A nanobody against an archaeal ArsR family transcriptional regulator

The target is an ArsR family transcriptional regulator from Archaea, with the sequence: MINSIIDILIQNKGEILDKRLEELLKKSFPYINPLILEEFFMKLESLGVIHVFRVSKNKKMIVLNKRNNVIKGRIETELP

The starting nanobody, numbered sequentially along the chain rather than by an antibody scheme, is: QVQLVETGGGLVQPGGSLRLSCAASGFTFSDAIMGWARQVPGKGLEWVSYIFPGDSTVYQDSVKGRFTISRDNAKSTVYLQMNSLKPEDTAVYYCATSTNGYYGEPGMDSWGQGTQVTVSS

Predicted structure:
């Protein structure tokens, strides 16, 4: 699942709303729900892979940390 | 030093339009989350819209379909096009940015002085 989250973010210019990300992930992971997804967001944020910007109580923008060395490598090799 | 300067406020009749501009300096504009918030008389500060470095946009429900946020990285300027204005849109509008909010509480860390928008007959 983590690689799918990163792939979706890269395909969406490094940013996506949490509800849109959930919709896309459900195609491959039909068991996913907001509670499971929040656990992944907490882990990825603690690892410095993403930033979670809270737009409102029920809406979050998930932003790829382009300063992360692993993410920099992925972005530089996948598209100029 | 971060600076944000709003322009374009004024008096307009209901149904009218205004375009706000916010000239930014002192940070890497293309990497920043930019946004607009407003202070409605007698109420607290409320967010209006954000634009993200990848050009994703979000809007408060009350302005969706009427307001459009955009930016020009070459001019380090963010805009708010406000159409179909209503008396309840009367507020001081603030430009804001978040350049650093990854660990801890993300949020806007710099604000302009604001521009008054008044929608009245």
């Amino acid at each position: 699942m983590i690689n799918s989250i990163i792939d979706i973010l890269i395909q969406n210019k490094g940013e996506i709303l949490d509800k849109r990300l959930e919709e896309l992930l459900k195609k491959s992971f039909p068991y996913i729900n907001p509670l499971i997804l929040e656990e992944f967001f907490m882990k990825l944020e603690s690892l410095g892979v993403i930033h979670v910007f809270r737009v409102s109580k029920n809406k979050k923008m998930i932003v790829l940390n382009k300063r992360n060395n692993v993410i920099k490598g992925r972005i530089e090799t996948e598209l100029p | 030093q971060v600076q944000l300067v709003e322009t374009g406020g004024g008096l307009v009749q209901p149904g009218g339009s205004l375009r706000l501009s916010c000239a930014a300096s002192g940070f890497t504009f293309s990497d920043a989350i930019m946004g607009w918030a407003r202070q409605v008389p007698g109420k607290g500060l409320e967010w209006v819209s954000y634009i993200f470095p990848g050009d994703s946009t979000v809007y408060q429900d009350s302005v969706k379909g009427r307001f459009t946020i955009s930016r020009d990285n070459a001019k380090s300027t963010v805009y708010l096009q406000m159409n179909s204005l209503k008396p309840e849109d009367t507020a001081v509008y603030y430009c804001a940015t978040s350049t650093n909010g990854y660990y801890g509480e993300p949020g806007m860390d710099s604000w302009g002085q604001g521009t008054q928008v008044t929608v009245s007959s």

Every structure and binding outcome here is computed, and none comes from measurement.

The first step is A32S+E105S, and the short version is likely better binding. Neither position, one in CDR1 and one in CDR3, touches the target steadily before or after, but the binder settles differently. Its I33, F52 and P53 gain packing against the target's H51, V55 and V63 respectively, while its Y102 leaves H51. The benefit appears indirect and cannot be assigned to either replacement. This variant becomes the current lead.

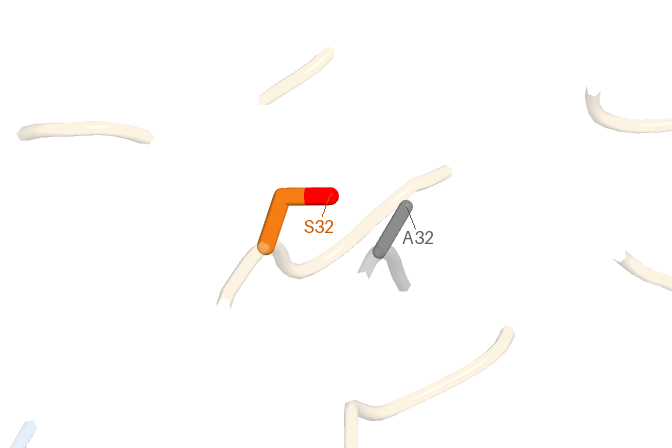
Position 32 in A32S, with the old side chain gray and the new one orange; target residues, blue in these close-ups, are too distant to appear. The close-ups each come from a single predicted structure, whose polar contacts are dashed; only those that persist from model to model count as bonds in the text.

The P53I change, in CDR2, seems to hurt predicted binding badly. The binder's proline rests against the target's V63. Isoleucine keeps that contact, reaches K66 and adds a backbone hydrogen bond to E15, but the binder's D31 loses its salt bridge to R67 and its S98 loses a hydrogen bond to H51. Local gains can come at a cost elsewhere.

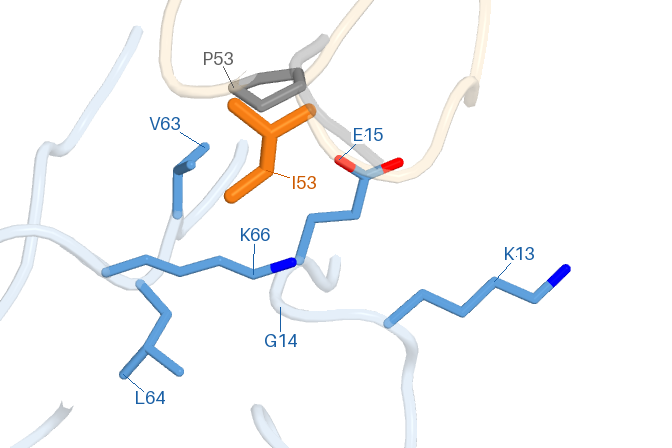
P53I beside the target's E15, V63 and K66.

Applied to the current lead, P53T strongly disfavors binding in the model. Threonine also makes the backbone bond to the target's E15, and it gives up the packing on V63. Since isoleucine retains that packing and fares poorly too, proline's value may lie in the way its ring constrains the loop.

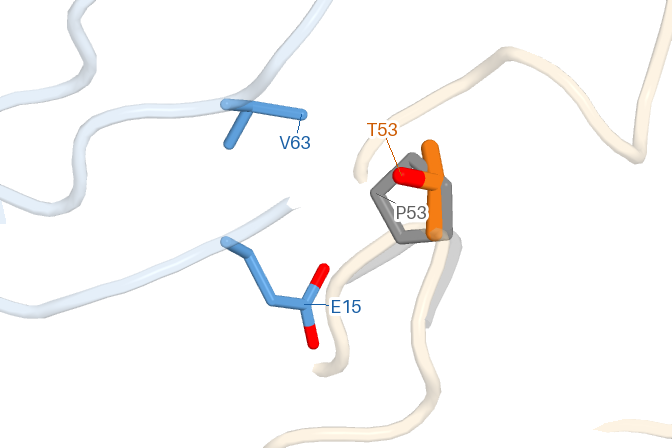
P53T with the target's E15 and V63.

The T28D+P53H variant's predicted affinity sinks far below that of the current lead. Beforehand, T28 in CDR1 lies against the target's R67 and the proline against V63. Afterwards no reliable binding arrangement emerges, although aspartate might seem a natural partner for arginine. Losing the proline could be enough to explain this, so the effect of T28D remains unknown.

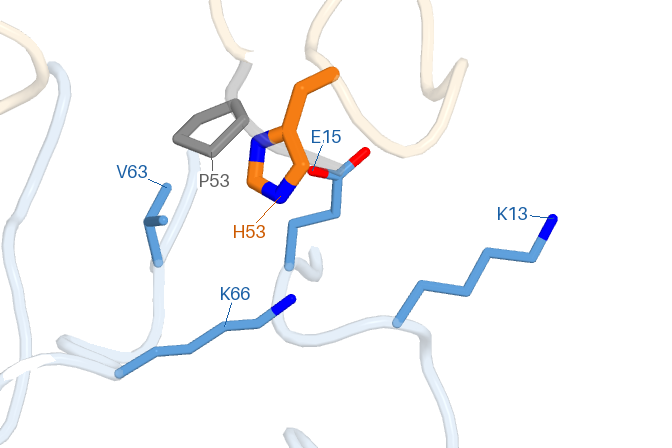
P53H near the target's K13, E15, V63 and K66.

In the D55G variant, the binder's modelled hold on the target is stronger. This CDR2 position hydrogen-bonds to the target's E15 through its backbone, whether it is aspartate or glycine. Glycine plausibly helps by removing a negative charge near the glutamate, or by easing the turn. D55G joins the current lead.

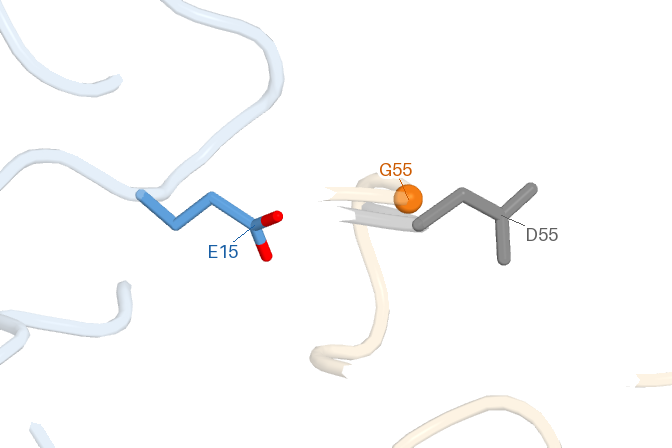
D55G next to the target's E15.

Y103M leaves the nanobody a weaker binder by prediction. In the current lead, this CDR3 tyrosine lies against the target's E38, F41, M42, E45 and V52, and makes a backbone hydrogen bond to E45. Methionine only grazes G48 and N65. The binder shifts, and its D31, P53 and S98 lose their packing on the target's R67, V63 and F53. Nothing evident replaces the broad contact of the ring.

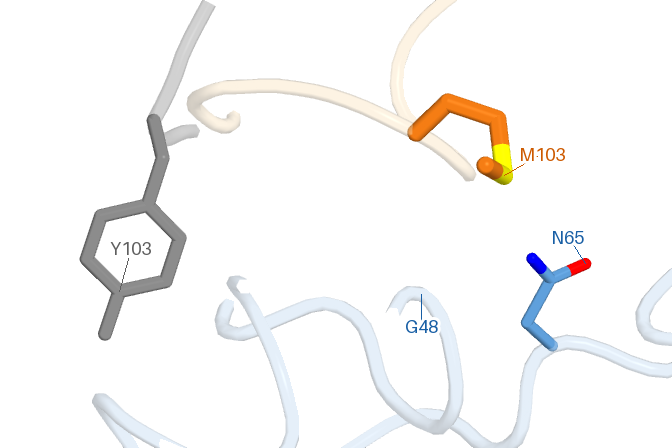
Y103M with the target's G48 and N65, the old binder superimposed on the new pose.

For F52T, the short version is likely much worse binding. The binder's F52, in CDR2, spans the target's F53, V55, M61 and V63, a hydrophobic patch on its strands. With threonine the complex cannot be modelled convincingly, presumably because a small polar side chain cannot cover that surface.

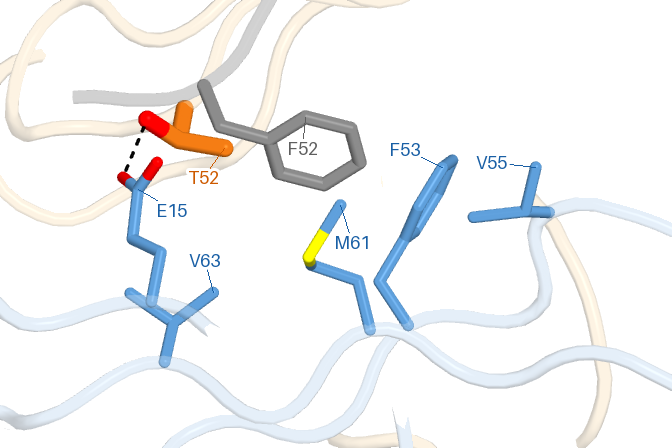
F52T at the target's F53, V55, M61 and V63.

The Y102E change seems to do severe harm to predicted binding. The CDR3 tyrosine packs against the target's V52, R54 and K60, while its backbone hydrogen-bonds to E45 and to the backbone of V52. Glutamate finds no lasting partner, despite the basic residues available. The binder moves and its Y103 picks up H51 and V63, but the packing of its D31, P53 and S98 is lost. Charge appears to be a poor substitute for the ring.

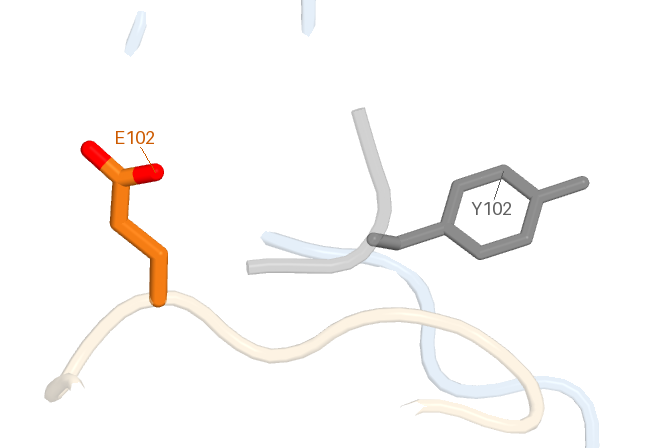
Y102E, the old binder superimposed on the new pose, with no target residue close enough to show.

Introduced into the current lead, N100Y is predicted to disfavor binding. The CDR3 asparagine makes a backbone hydrogen bond to the target's H51. Tyrosine instead stacks against R67 and hydrogen-bonds to it, and the binder's D31, P53 and S98 again lose their packing. The new ring may be competing with D31 for the same arginine.

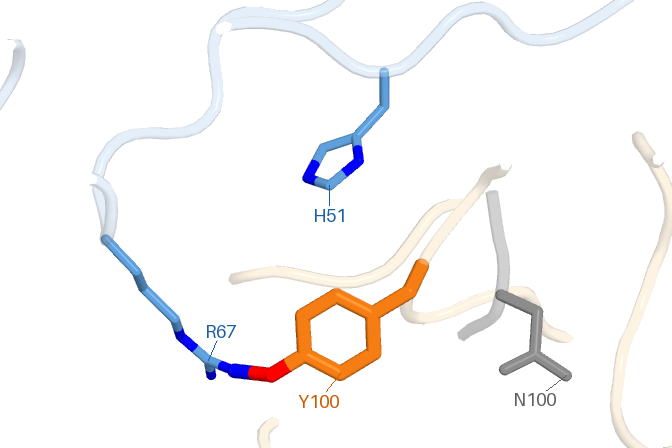
N100Y with the target's H51 and R67, the old binder superimposed on the new pose.

The affinity of F52V+N100K probably falls far below that of the current lead. These replacements remove the ring covering the target's hydrophobic patch and alter the residue bonded to H51, and no dependable pose results. The outcome echoes F52T and suggests that a small side chain is inadequate even when nonpolar, though the lysine may share the blame.

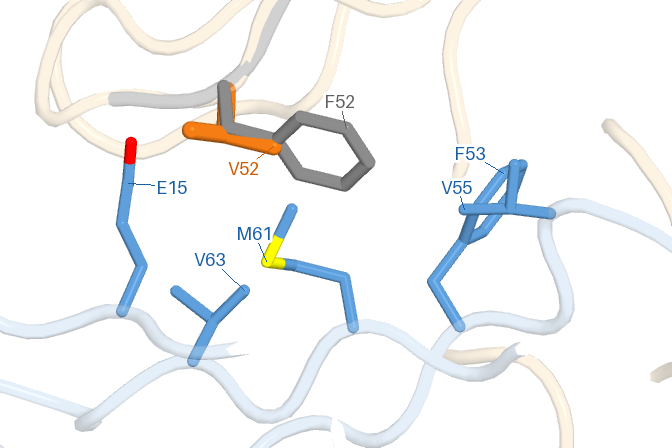
F52V facing the target's F53, V55, M61 and V63, the variant superimposed on the earlier pose.

With G54R+Y102K, the computed hold on the target is much weaker. Arginine in CDR2 keeps the glycine's backbone bond to the target's E15 and packs against it, but brings positive charge close to K66. Lysine at 102 keeps none of the tyrosine's contacts. In the shifted complex, the binder's W47 and F52 gain packing, but its G55 loses the bond to E15 and its K64 approaches the target's K59. Repulsion and the missing ring could both contribute.

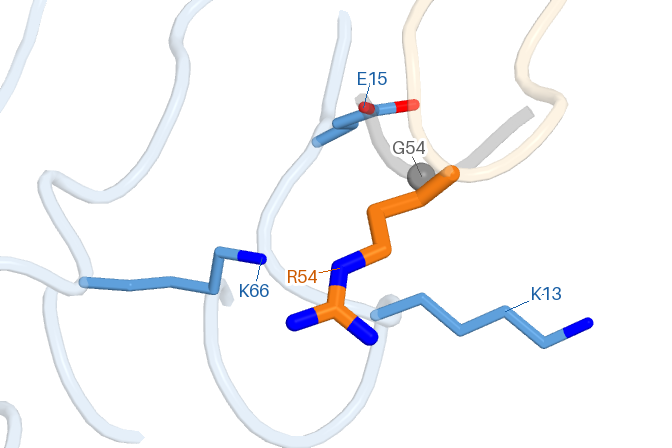
G54R among the target's K13, E15 and K66.

D31S leaves the nanobody about as good a binder in the model. The CDR1 aspartate forms a salt bridge with the target's R67, which serine hardly reaches. The binder's T28 now packs against the arginine and hydrogen-bonds to it, perhaps making up the difference. The current lead keeps D31.

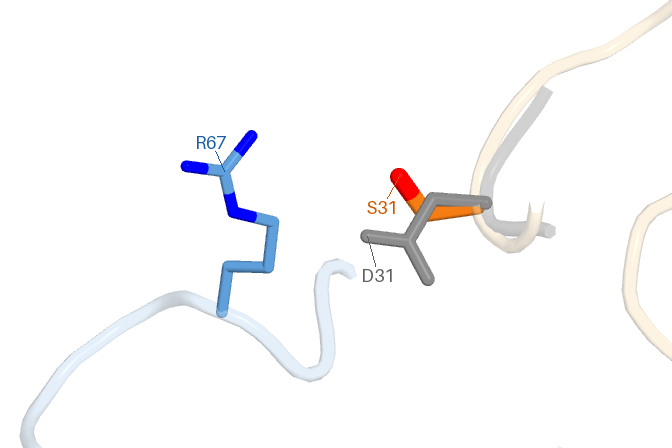
D31S beside the target's R67.

In short, I33Y likely means far worse binding. The CDR1 isoleucine fits against the target's H51 and F53, whereas tyrosine yields no credible complex. The larger, rigid ring probably overfills a space suited to a compact aliphatic group.

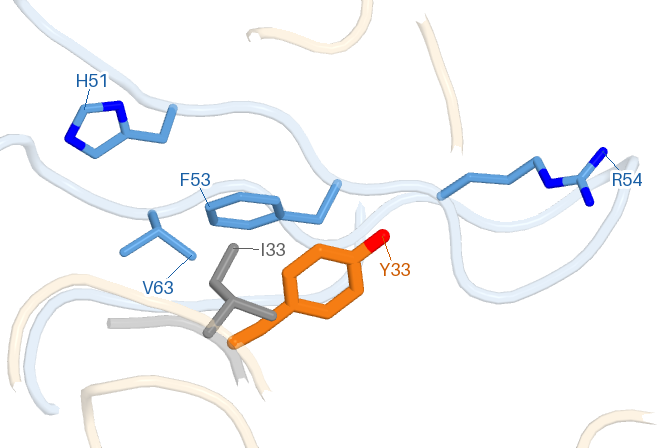
I33Y with the target's H51, F53, R54 and V63.

The G101A+Y103M change seems to help predicted binding. Both CDR3 positions end up with only glancing contacts, alanine with the target's H51 and V63 and methionine with H51 and N65, so the extensive packing of Y103 is gone. The binder repositions: its W47 gains the target's V55 and S56 and its F52 gains E15, while D31 and P53 lose their packing and G55 its bond to E15. Y103M alone is unfavorable in this same lead, so alanine makes the difference in this pairing, perhaps by restricting the loop's shape. G101A is not tested alone. Both replacements enter the current lead.

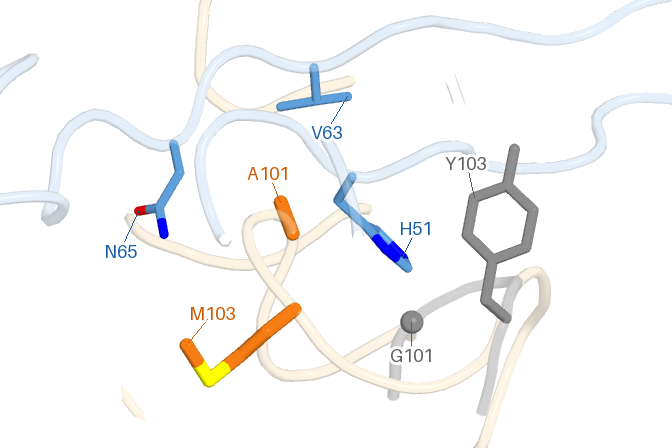
G101A+Y103M with the target's H51, V63 and N65, the old binder superimposed on the new pose.

Applied to this new lead, Y102M heavily disfavors binding in the prediction. The tyrosine now lies along the target's V63, N65, K66 and R67. Methionine packs only against H51 and N65, and new contacts between the binder's A101 and H51 do not compensate. The broad aromatic face seems valuable in this arrangement too.

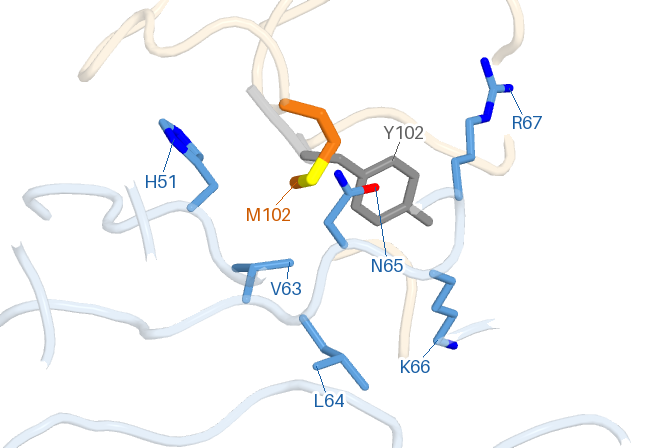
Y102M beside the target's H51 and the stretch from V63 to R67.

The Y102G+G107Y variant's affinity probably drops below that of the current lead. Glycine at 102 merely brushes the target's H51, V52 and F53. Position 107, also in CDR3, goes from grazing F53 to packing a tyrosine against R54. The binder's S98, M103 and P106 gain contacts, but its F52 leaves V63 and its S105 loses a backbone bond to H51. The loss is milder than with Y102M, though the two replacements' parts in that cannot be separated.

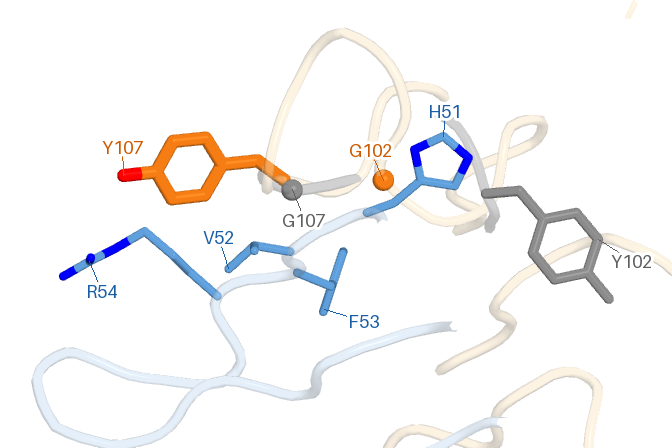
Y102G+G107Y with the target's H51, V52, F53 and R54, the old binder superimposed on the new pose.

In the G54N+P106F variant, the predicted hold on the target is far weaker. The binder's G54 makes a backbone hydrogen bond to the target's E15, and its P106, in CDR3, pairs backbone to backbone with R54. The variant has no trustworthy pose. Glycine and proline both have unusual backbone preferences, so either replacement could distort a loop.

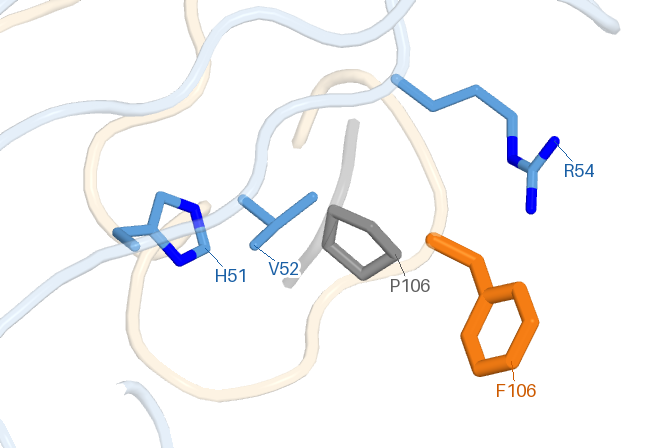
P106F near the target's H51, V52 and R54, the variant superimposed on the earlier pose.

The best design overall carries A32S+D55G+G101A+Y103M+E105S. It has a confidently modelled interface and is predicted to bind far better than the starting nanobody. Its sequence is: QVQLVETGGGLVQPGGSLRLSCAASGFTFSDSIMGWARQVPGKGLEWVSYIFPGGSTVYQDSVKGRFTISRDNAKSTVYLQMNSLKPEDTAVYYCATSTNAYMGSPGMDSWGQGTQVTVSS

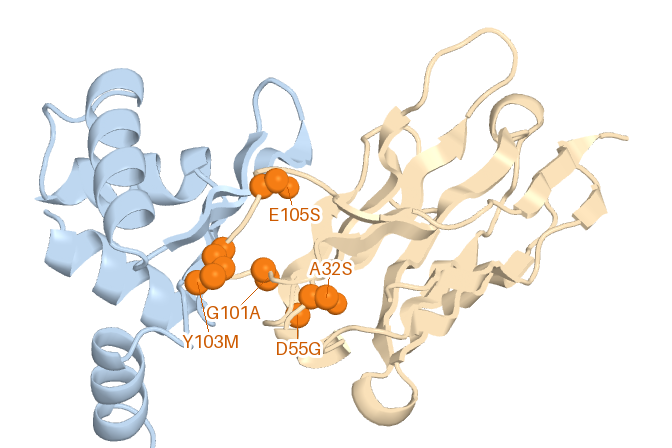
The final complex, with the target pale blue, the binder pale orange and the side chains that differ from the start as orange spheres.

The predictions favor a binder that covers the target's F53, V55, M61 and V63 with well-fitted nonpolar side chains. On the nanobody, this means a large aromatic residue at 52 and a compact aliphatic one at 33, supported by W47, Y50, V58 and M108. Tyrosine at 102 is preferred to every alternative tried, and in the final design it lies along the target's V63, N65, K66 and R67.

Polar contacts surround this core. The binder's G54 and S56 hydrogen-bond to the target's E15, from a loop that does best with proline at 53 and glycine at 55. Its S105 and P106 make backbone bonds to H51 and R54, while the salt bridge from D31 to R67 appears replaceable. Methionine at 103 is favored only alongside alanine at 101.

The models argue against shrinking the binder's F52, putting a bulky ring at 33 or 100, and replacing P53 or Y102. Changing G54 or P106 also looks risky, though the evidence comes only from paired replacements. The favorable steps all involve side chains that end up with little direct contact, which suggests keeping the anchors and adjusting the loops that present them.